A tryptophan on a β-strand is the most distinctive residue of this site on the target, a cytoplasmic protein from Salmonella enterica.

Target sequence: MCRGLQEQGDDLTLPRAIDYYATLPTEVAARDLAQDIAALPYGITLVSIRMNDPQQGFMASFISTDAPQQWHMTEITCQLTDLAEKHGGSFDGWGAPVVQA

Starting minibinder, 91 residues: SPLAQDRIAGQQFTGNPDYEATATIVLRKDGTLTVKIRVFDKKTGKTEEVTVEVPKPREEVEAIARELERRFPGRISAEQLERQMRRLLAQ

A model of the two together, with the target as the first chain:
């Protein structure tokens, strides 16, 4: 992921809006996940919880303003994966605009 | 119409603990999409990568996601990959 940004001419030290996505089986699970994420020291806050198709549960979307350096994103995504699985869901990944120097 | 800037998204696949599998998806300003799949085998230390160019992604995301799942059985999910590509296209 971060290597993909570098290949596009991105300066990973520059902050930008980063979106994070998770899927949870219930709305309650998504809100509990949001509480755990808000307790992390990364400034990641809930944007929305939306029902997917009934078979896919609920999509939770989060945002931060951060510089997506490799070591930092590895740490964050590892923790978000563990927290989502704790609540019976999955971490779907993250996205951001490409910011060139 | 062109986008204001290129956009990127990452998908992590956690369904098989023997592998670290990720997708990196770039939506370029001209509307074309690139998907790179990277699969690291924890036991052997071997990495496999595939890159696919998708010139008309709005028409092709489902088919490309299914094809990539067939290439990496049990290591990536077409459903997760398609959802991530569609999120990127909706921006």
């Amino acid at each position: 992921m971060c290597r993909g940004l570098q290949e596009q001419g991105d300066d990973l030290t520059l902050p930008r809006a980063i979106d994070y996505y998770a899927t949870l089986p219930t709305e309650v699970a998504a809100r509990d996940l949001a509480q755990d994420i808000a307790a992390l020291p990364y400034g990641i806050t809930l944007v929305s919880i939306r029902m997917n198709d009934p078979q896919q549960g609920f999509m939770a979307s989060f945002i931060s303003t951060d510089a997506p350096q490799q070591w930092h994103m590895t740490e964050i995504t590892c923790q978000l994966t563990d927290l989502a699985e704790k609540h019976g869901g999955s971490f779907d990944g993250w996205g951001a605009p490409v910011v060139q120097a | 119409s062109p986008l204001a800037q290129d956009r990127i998204a990452g998908q992590q696949f956690t369904g098989n603990p023997d592998y670290e599998a990720t997708a990196t998806i770039v939506l370029r300003k001209d509307g074309t999409l690139t998907v790179k799949i990277r699969v690291f085998d924890k036991k052997t230390g071997k990495t496999e990568e595939v890159t696919v160019e998708v010139p008309k992604p709005r028409e092709e995301v489902e088919a490309i996601a299914r094809e990539l799942e067939r290439r990496f059985p049990g290591r990536i999910s077409a459903e997760q990959l398609e959802r991530q590509m569609r999120r990127l296209l909706a921006q």

Binder residues Asp6, Ile8 and Gly10 form backbone hydrogen bonds with target Val98, Ala96 and Trp94, pairing strand with strand. Each step modifies the parent, the best design so far, and residues are the binder's unless assigned to the target. However plausible, all structures and binding effects here are computed, not measured.

## Step 1

Gln12, which grazes target Phe91 and nearby residues, becomes Pro, and loop residue Gly15, without steady contact, becomes Lys. The pair appears to improve predicted binding and is carried forward. Pro12 packs against target Phe91, Lys15 stays free, and Lys36 loses its salt bridge to target Glu7. Nonpolar ring packing may explain the gain, though neither replacement is isolated.

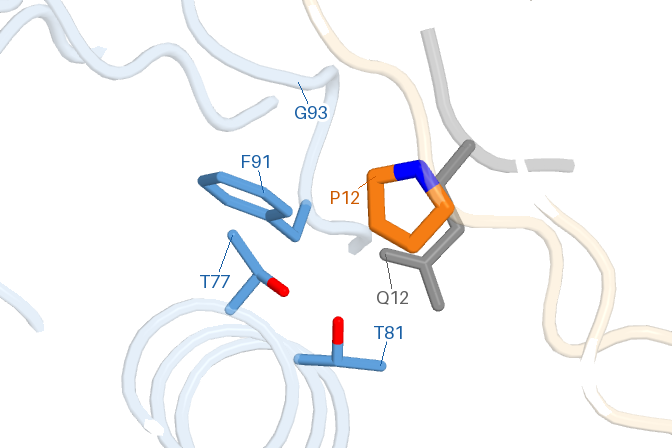
Gln12 to Pro near target Thr81 and Phe91, with the old side chain gray, the new orange and target residues blue. In every panel, a dashed line is a polar contact in that particular model; the text counts only contacts that most of the models share.

## Step 2

Gln11 to Ser and Gln84 to Phe alter light contacts around target Asp92, and Val26 to Ser alters one with target Gln8. Given these, the model would expect greatly diminished binding. Ser11 bonds to the target Asp92 backbone, but the binder shifts and loses packing against target Leu5 and Gln8, a plausible cause.

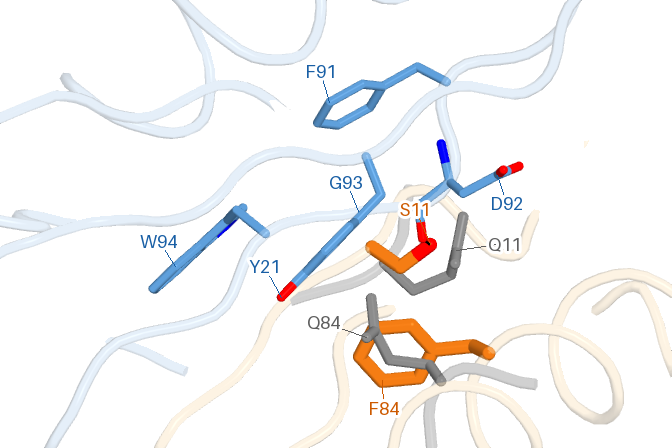
Gln11 to Ser and Gln84 to Phe near target Asp92 and Trp94.

## Step 3

Arg7, in the first strand, lies against target Ala96 and Pro97. Where it becomes Ser, predicted affinity falls sharply. No reliable binding arrangement emerges, perhaps because serine is too short to cover that surface.

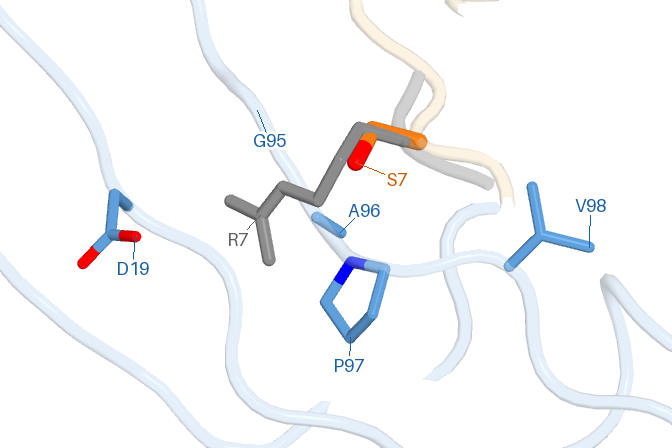
Arg7 to Ser near target Asp19, Ala96 and Pro97.

## Step 4

Pro12, resting on target Phe91, becomes Gly, while Val26 and Arg28, which meet target Gln8, both become Ala. In this binder, the replacements greatly reduce predicted binding. Those contacts disappear and the binder shifts. The lost packing probably outweighs new hydrogen bonds from Gln11.

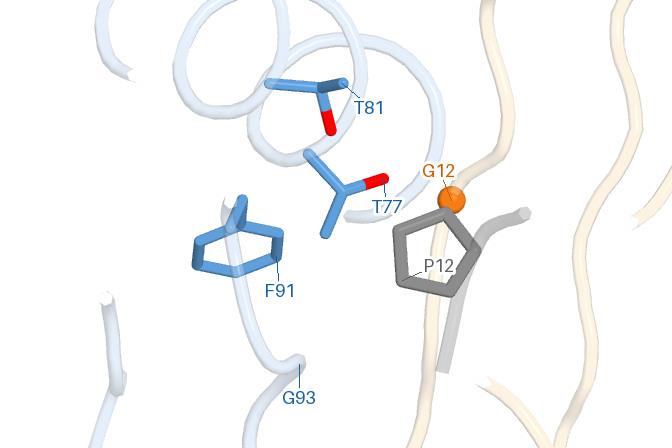
Pro12 to Gly near target Thr77, Thr81 and Phe91.

## Step 5

Asp6, paired with target Val98, becomes Arg; Thr22, without steady contact, becomes Phe; and Arg87, which meets target Tyr21 and Asp92, becomes Glu. The set is predicted to be highly detrimental relative to the parent. The binder cannot be placed reliably, and repulsion between Glu87 and target Asp92 may contribute.

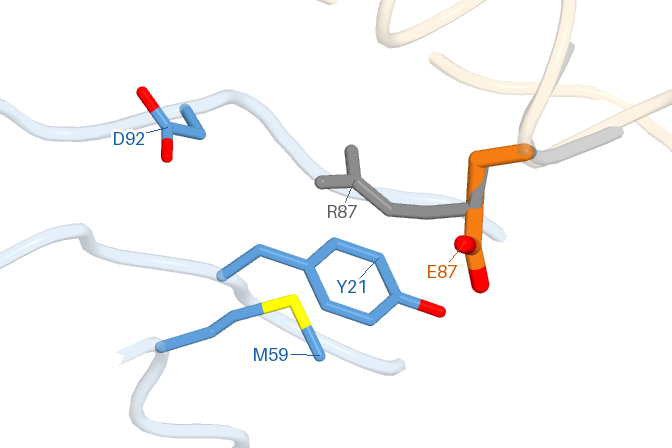
Arg87 to Glu, overlaid on the parent, near target Tyr21, Met59 and Asp92.

## Step 6

Arg7 to Asn changes the residue covering target Ala96 and Pro97. Lys36 to Arg and Gln80 to Asn change light contacts with the target's N-terminus and Phe91, respectively. Together they appear to impair predicted binding severely. No dependable complex results, possibly through lost Arg7 packing.

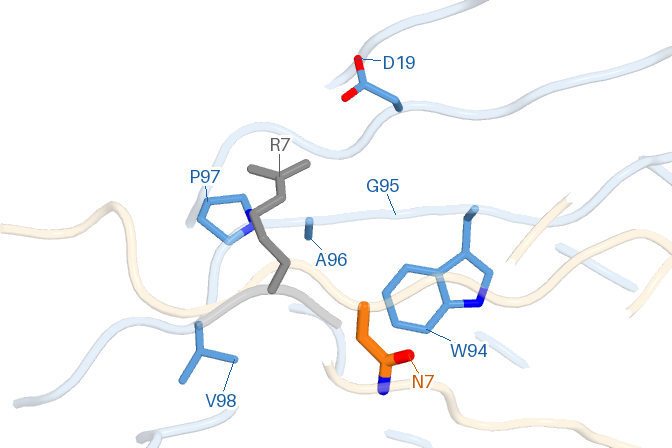
Arg7 to Asn, overlaid on the parent, near target Ala96 and Pro97.

## Step 7

Val26, which brushes target Gln8 from the second strand, becomes Thr. Given this, the model would expect diminished binding. As with serine here in step 2, the binder shifts and loses packing against target Leu5 and Gln8, suggesting that a hydroxyl suits this position poorly.

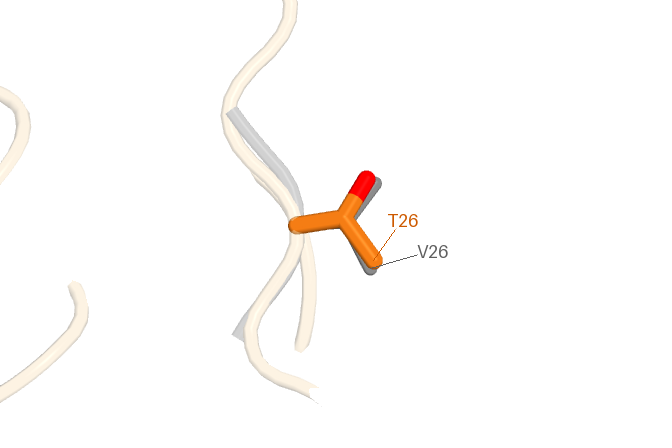
Val26 to Thr, with the parent overlaid on the new pose.

## Step 8

Arg7, against target Ala96 and Pro97, becomes Glu, and Val26, beside target Gln8, becomes Ile. With both in place, predicted affinity drops steeply. The binder's placement is uncertain, but an acid at position 7 may repel nearby target Asp19.

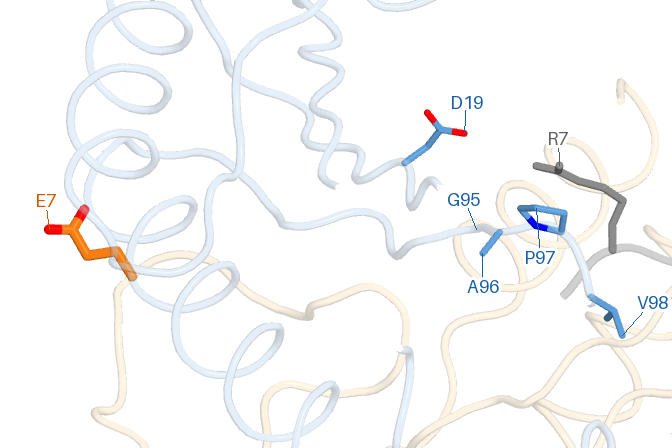
Arg7 to Glu, overlaid on the parent, near target Asp19 and Pro97.

## Step 9

Asp6 to Glu, Arg7 to Tyr and Ala9 to Ser alter residues facing the target from Trp94 to Val98. In this binder, they greatly reduce expected binding. No convincing complex forms, perhaps because strand pairing is disturbed.

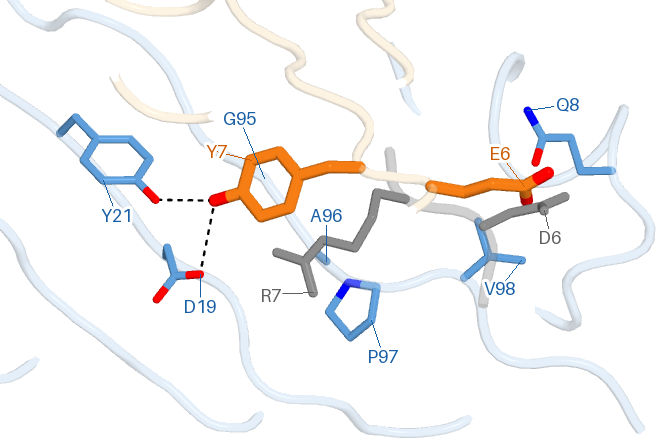
Arg7 to Tyr and Asp6 to Glu near target Asp19, Pro97 and Val98.

## Step 10

Thr22, in the second strand and without steady target contact, becomes Ser. Relative to the parent, this is likely detrimental to modelled binding. Ser22 also lacks a partner, so contacts do not explain the result.

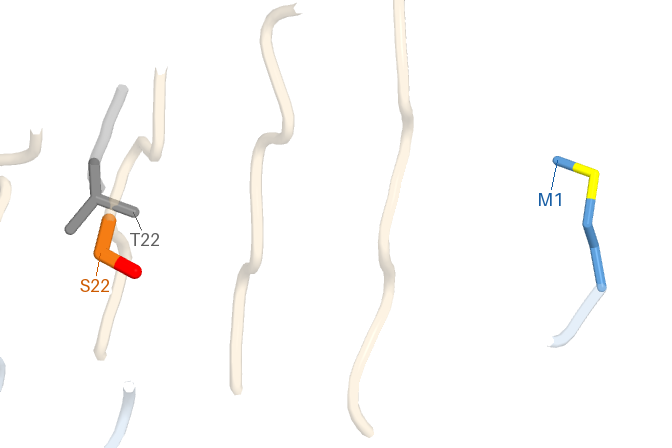
Thr22 to Ser near target Met1.

## Step 11

Arg7, on target Ala96 and Pro97, becomes Leu. Gln84 to Ala and Gln91 to Ser alter glancing contacts around target Trp94 and Tyr21, respectively. The set appears to impair predicted binding severely. With no reliable placement, losing Arg7 is only one candidate cause.

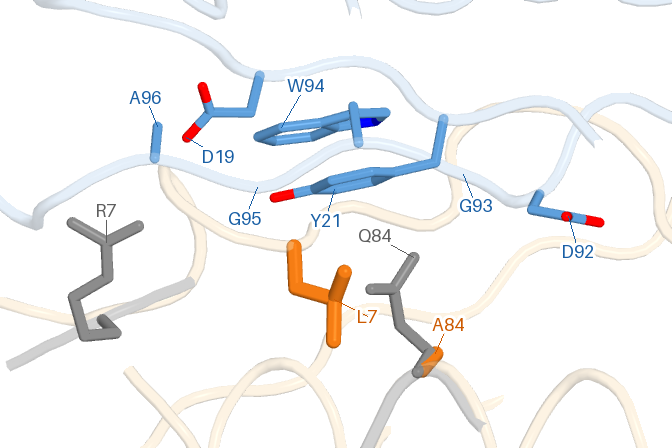
Arg7 to Leu and Gln84 to Ala, overlaid on the parent, near target Asp92, Trp94 and Ala96.

## Step 12

Ile8, nestled among target Leu5, Trp94, Ala96 and Val98, becomes Leu. Given this alone, the model would expect far weaker binding. The binder finds no settled position. Since the side chains are isomers, this hydrophobic patch probably selects for shape, and isoleucine's β-branching may also support the strand.

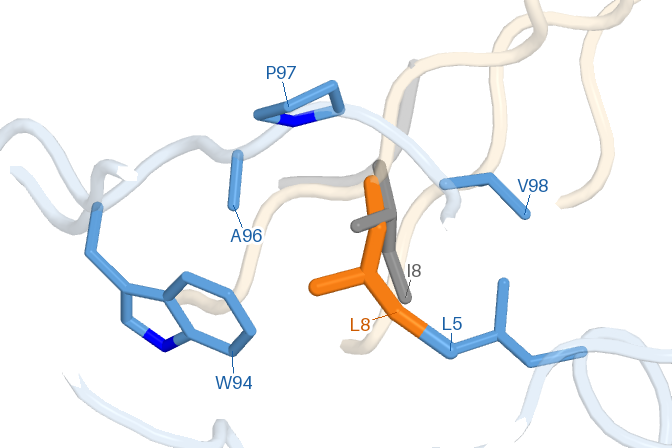
Ile8 to Leu near target Leu5, Trp94, Ala96 and Val98.

## Step 13

Asp6, paired with target Val98, becomes Asn; Thr14, grazing target Thr81 and Glu85, becomes Val; and Lys36, grazing target Met1 and Arg3, becomes Leu. Where these replacements are made, computed affinity plunges. No trustworthy arrangement remains to show which is responsible.

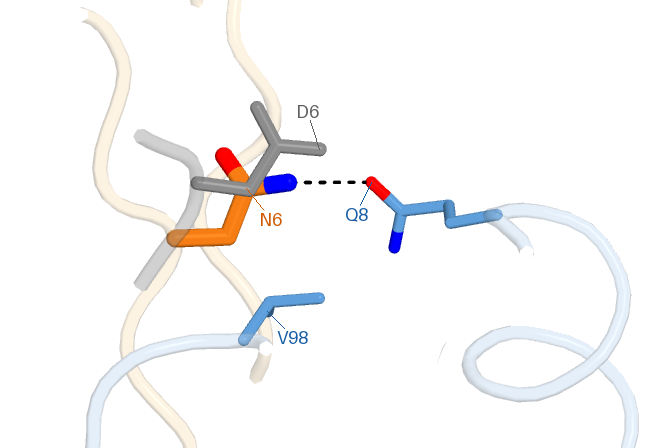
Asp6 to Asn near target Gln8 and Val98.

## Step 14

Gly10, whose backbone bonds to that of target Trp94, becomes Glu. In this binder, the replacement boosts predicted binding and is carried forward. Glu10 keeps the bond and packs against target Met1 and Trp94, probably covering surface that glycine leaves bare.

The binder also shifts. Ile8 trades packing against target Trp94 and Ala96 for target Gly4, Val26 and Arg28 gain contacts with target Gln8, and Pro12 loses its packing with target Phe91.

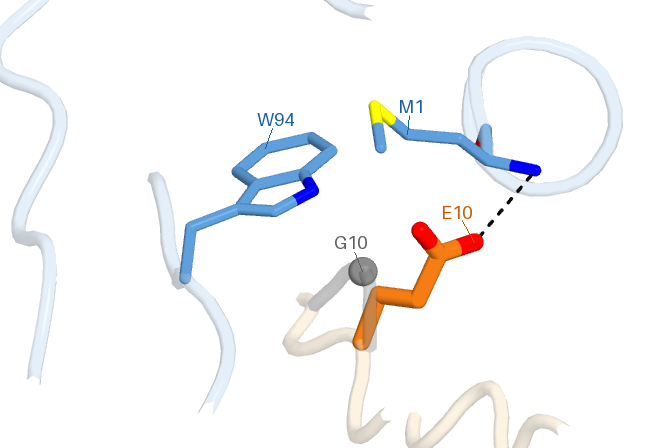
Gly10 to Glu near target Met1 and Trp94.

## Step 15

Arg7, now salt-bridged to target Asp19 and resting on target Pro97, becomes Asn. This is predicted to be detrimental relative to the new parent. Although Pro12 regains target Phe91, Asn7 only skims the target strand, apparently lacking the necessary reach and charge.

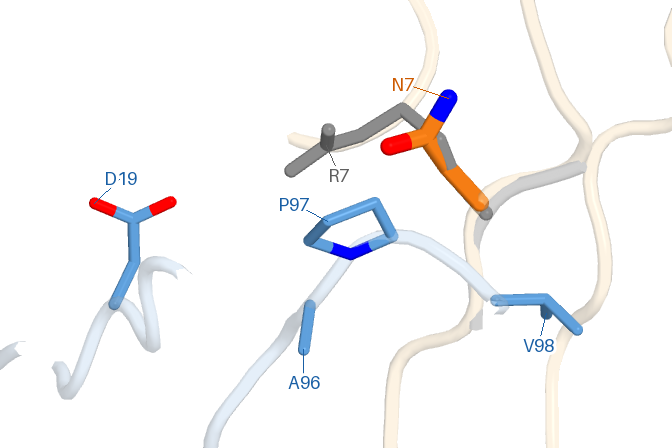
Arg7 to Asn near target Asp19 and Pro97.

## Step 16

Arg7, bridging to target Asp19, becomes Gln; Glu10, against target Met1 and Trp94, becomes Asp; and Gln91, hydrogen-bonded to target Tyr21, becomes His. These appear to impair predicted binding severely. The complex is unresolved, possibly because several contacts weaken at once.

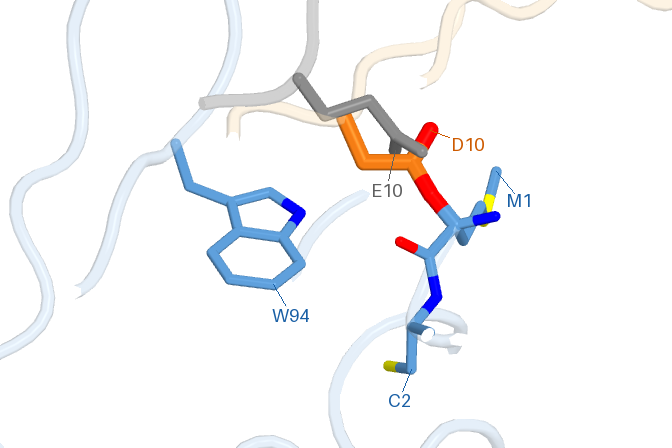
Glu10 to Asp near target Met1, Cys2 and Trp94.

## Step 17

Arg7, the partner of target Asp19 and Pro97, becomes Ile. Given this, the model would expect greatly diminished binding. Ile7 makes only faint contact, and Val26 loses its packing with target Gln8. Hydrophobic bulk seems no substitute for a long, charged side chain.

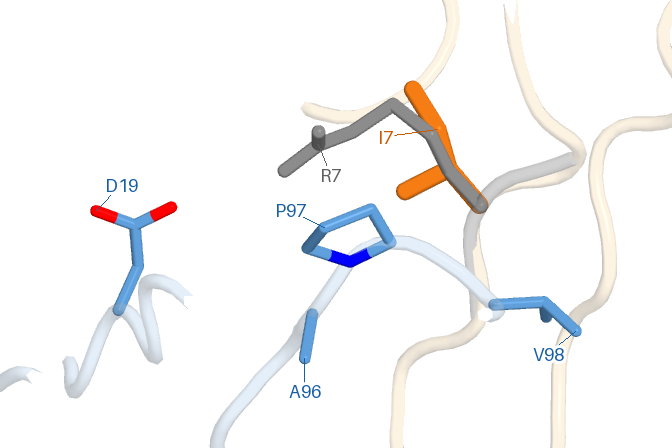
Arg7 to Ile near target Asp19 and Pro97.

## Step 18

Thr14 to Pro and Ile76 to Val, in loops, accompany Val61 to Ala in the first helix. None of the old residues steadily touches the target. Where these replacements are made, predicted affinity climbs, and all are carried forward.

The new residues also lack steady contacts. However, Pro12 regains target Phe91 and Lys15 forms a salt bridge with target Glu85, while Arg28 loses its hydrogen bond to target Gln8. Pro14 may stiffen its loop favorably, but its effect is not isolated.

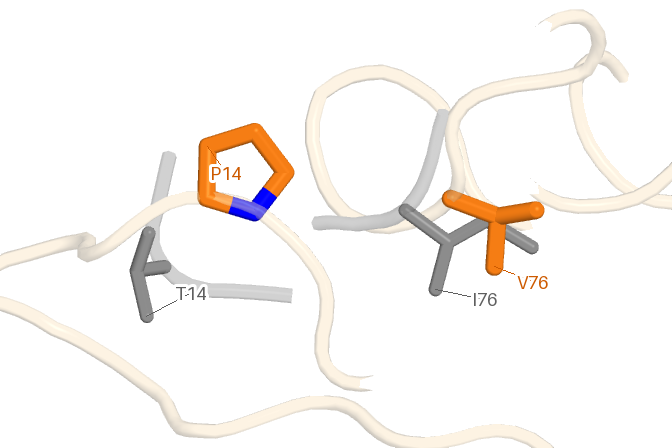
Thr14 to Pro and Ile76 to Val in the binder.

## Step 19

Arg7, still engaging target Asp19 and Pro97, becomes Lys. In this binder, the replacement reduces predicted binding. Lys7 merely brushes the target strand and forms no salt bridge, suggesting that arginine's reach and guanidinium group matter beyond charge.

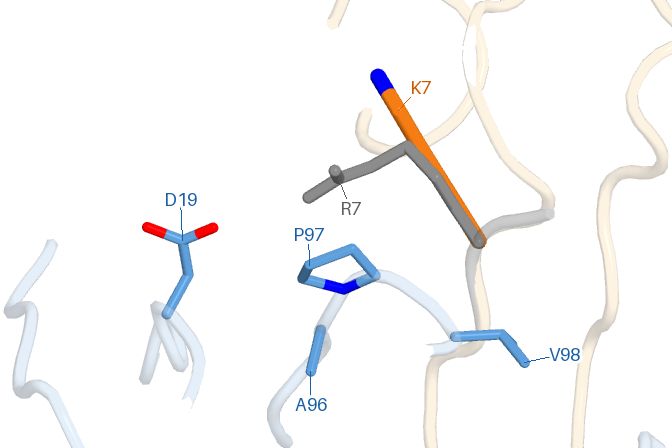
Arg7 to Lys near target Asp19 and Pro97.

## What the target favors

The best design comes from step 18 and is predicted to bind far better than the start. It carries Gly10 to Glu, Gln12 to Pro, Thr14 to Pro, Gly15 to Lys, Val61 to Ala and Ile76 to Val.

Final sequence: SPLAQDRIAEQPFPKNPDYEATATIVLRKDGTLTVKIRVFDKKTGKTEEVTVEVPKPREEAEAIARELERRFPGRVSAEQLERQMRRLLAQ

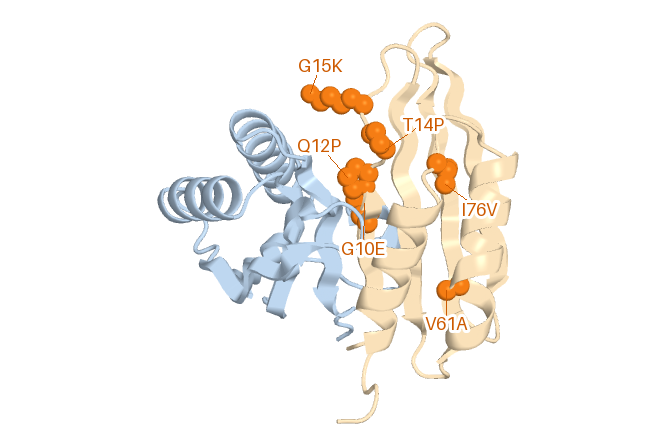
The final complex, with the target pale blue, the binder pale orange and side chains that differ from the start as orange spheres.

The predictions favor a binder backbone paired with target Trp94, Ala96 and Val98. Along it, single replacements support Arg7 for target Asp19 and Pro97, β-branched Ile8 for the hydrophobic patch, and Glu10 against target Met1 and Trp94. Nonpolar Val26 suits the position beside target Gln8.

Less directly tested contacts complete the modelled interface: Pro12 on target Phe91, Lys15 and Lys36 opposite target Glu85 and Glu7, and Arg83 and Arg87 around target Met59 and Asp92. The predictions argue against leucine at position 8, a hydroxyl at 26, serine at 22, and every tested substitute for Arg7, even lysine.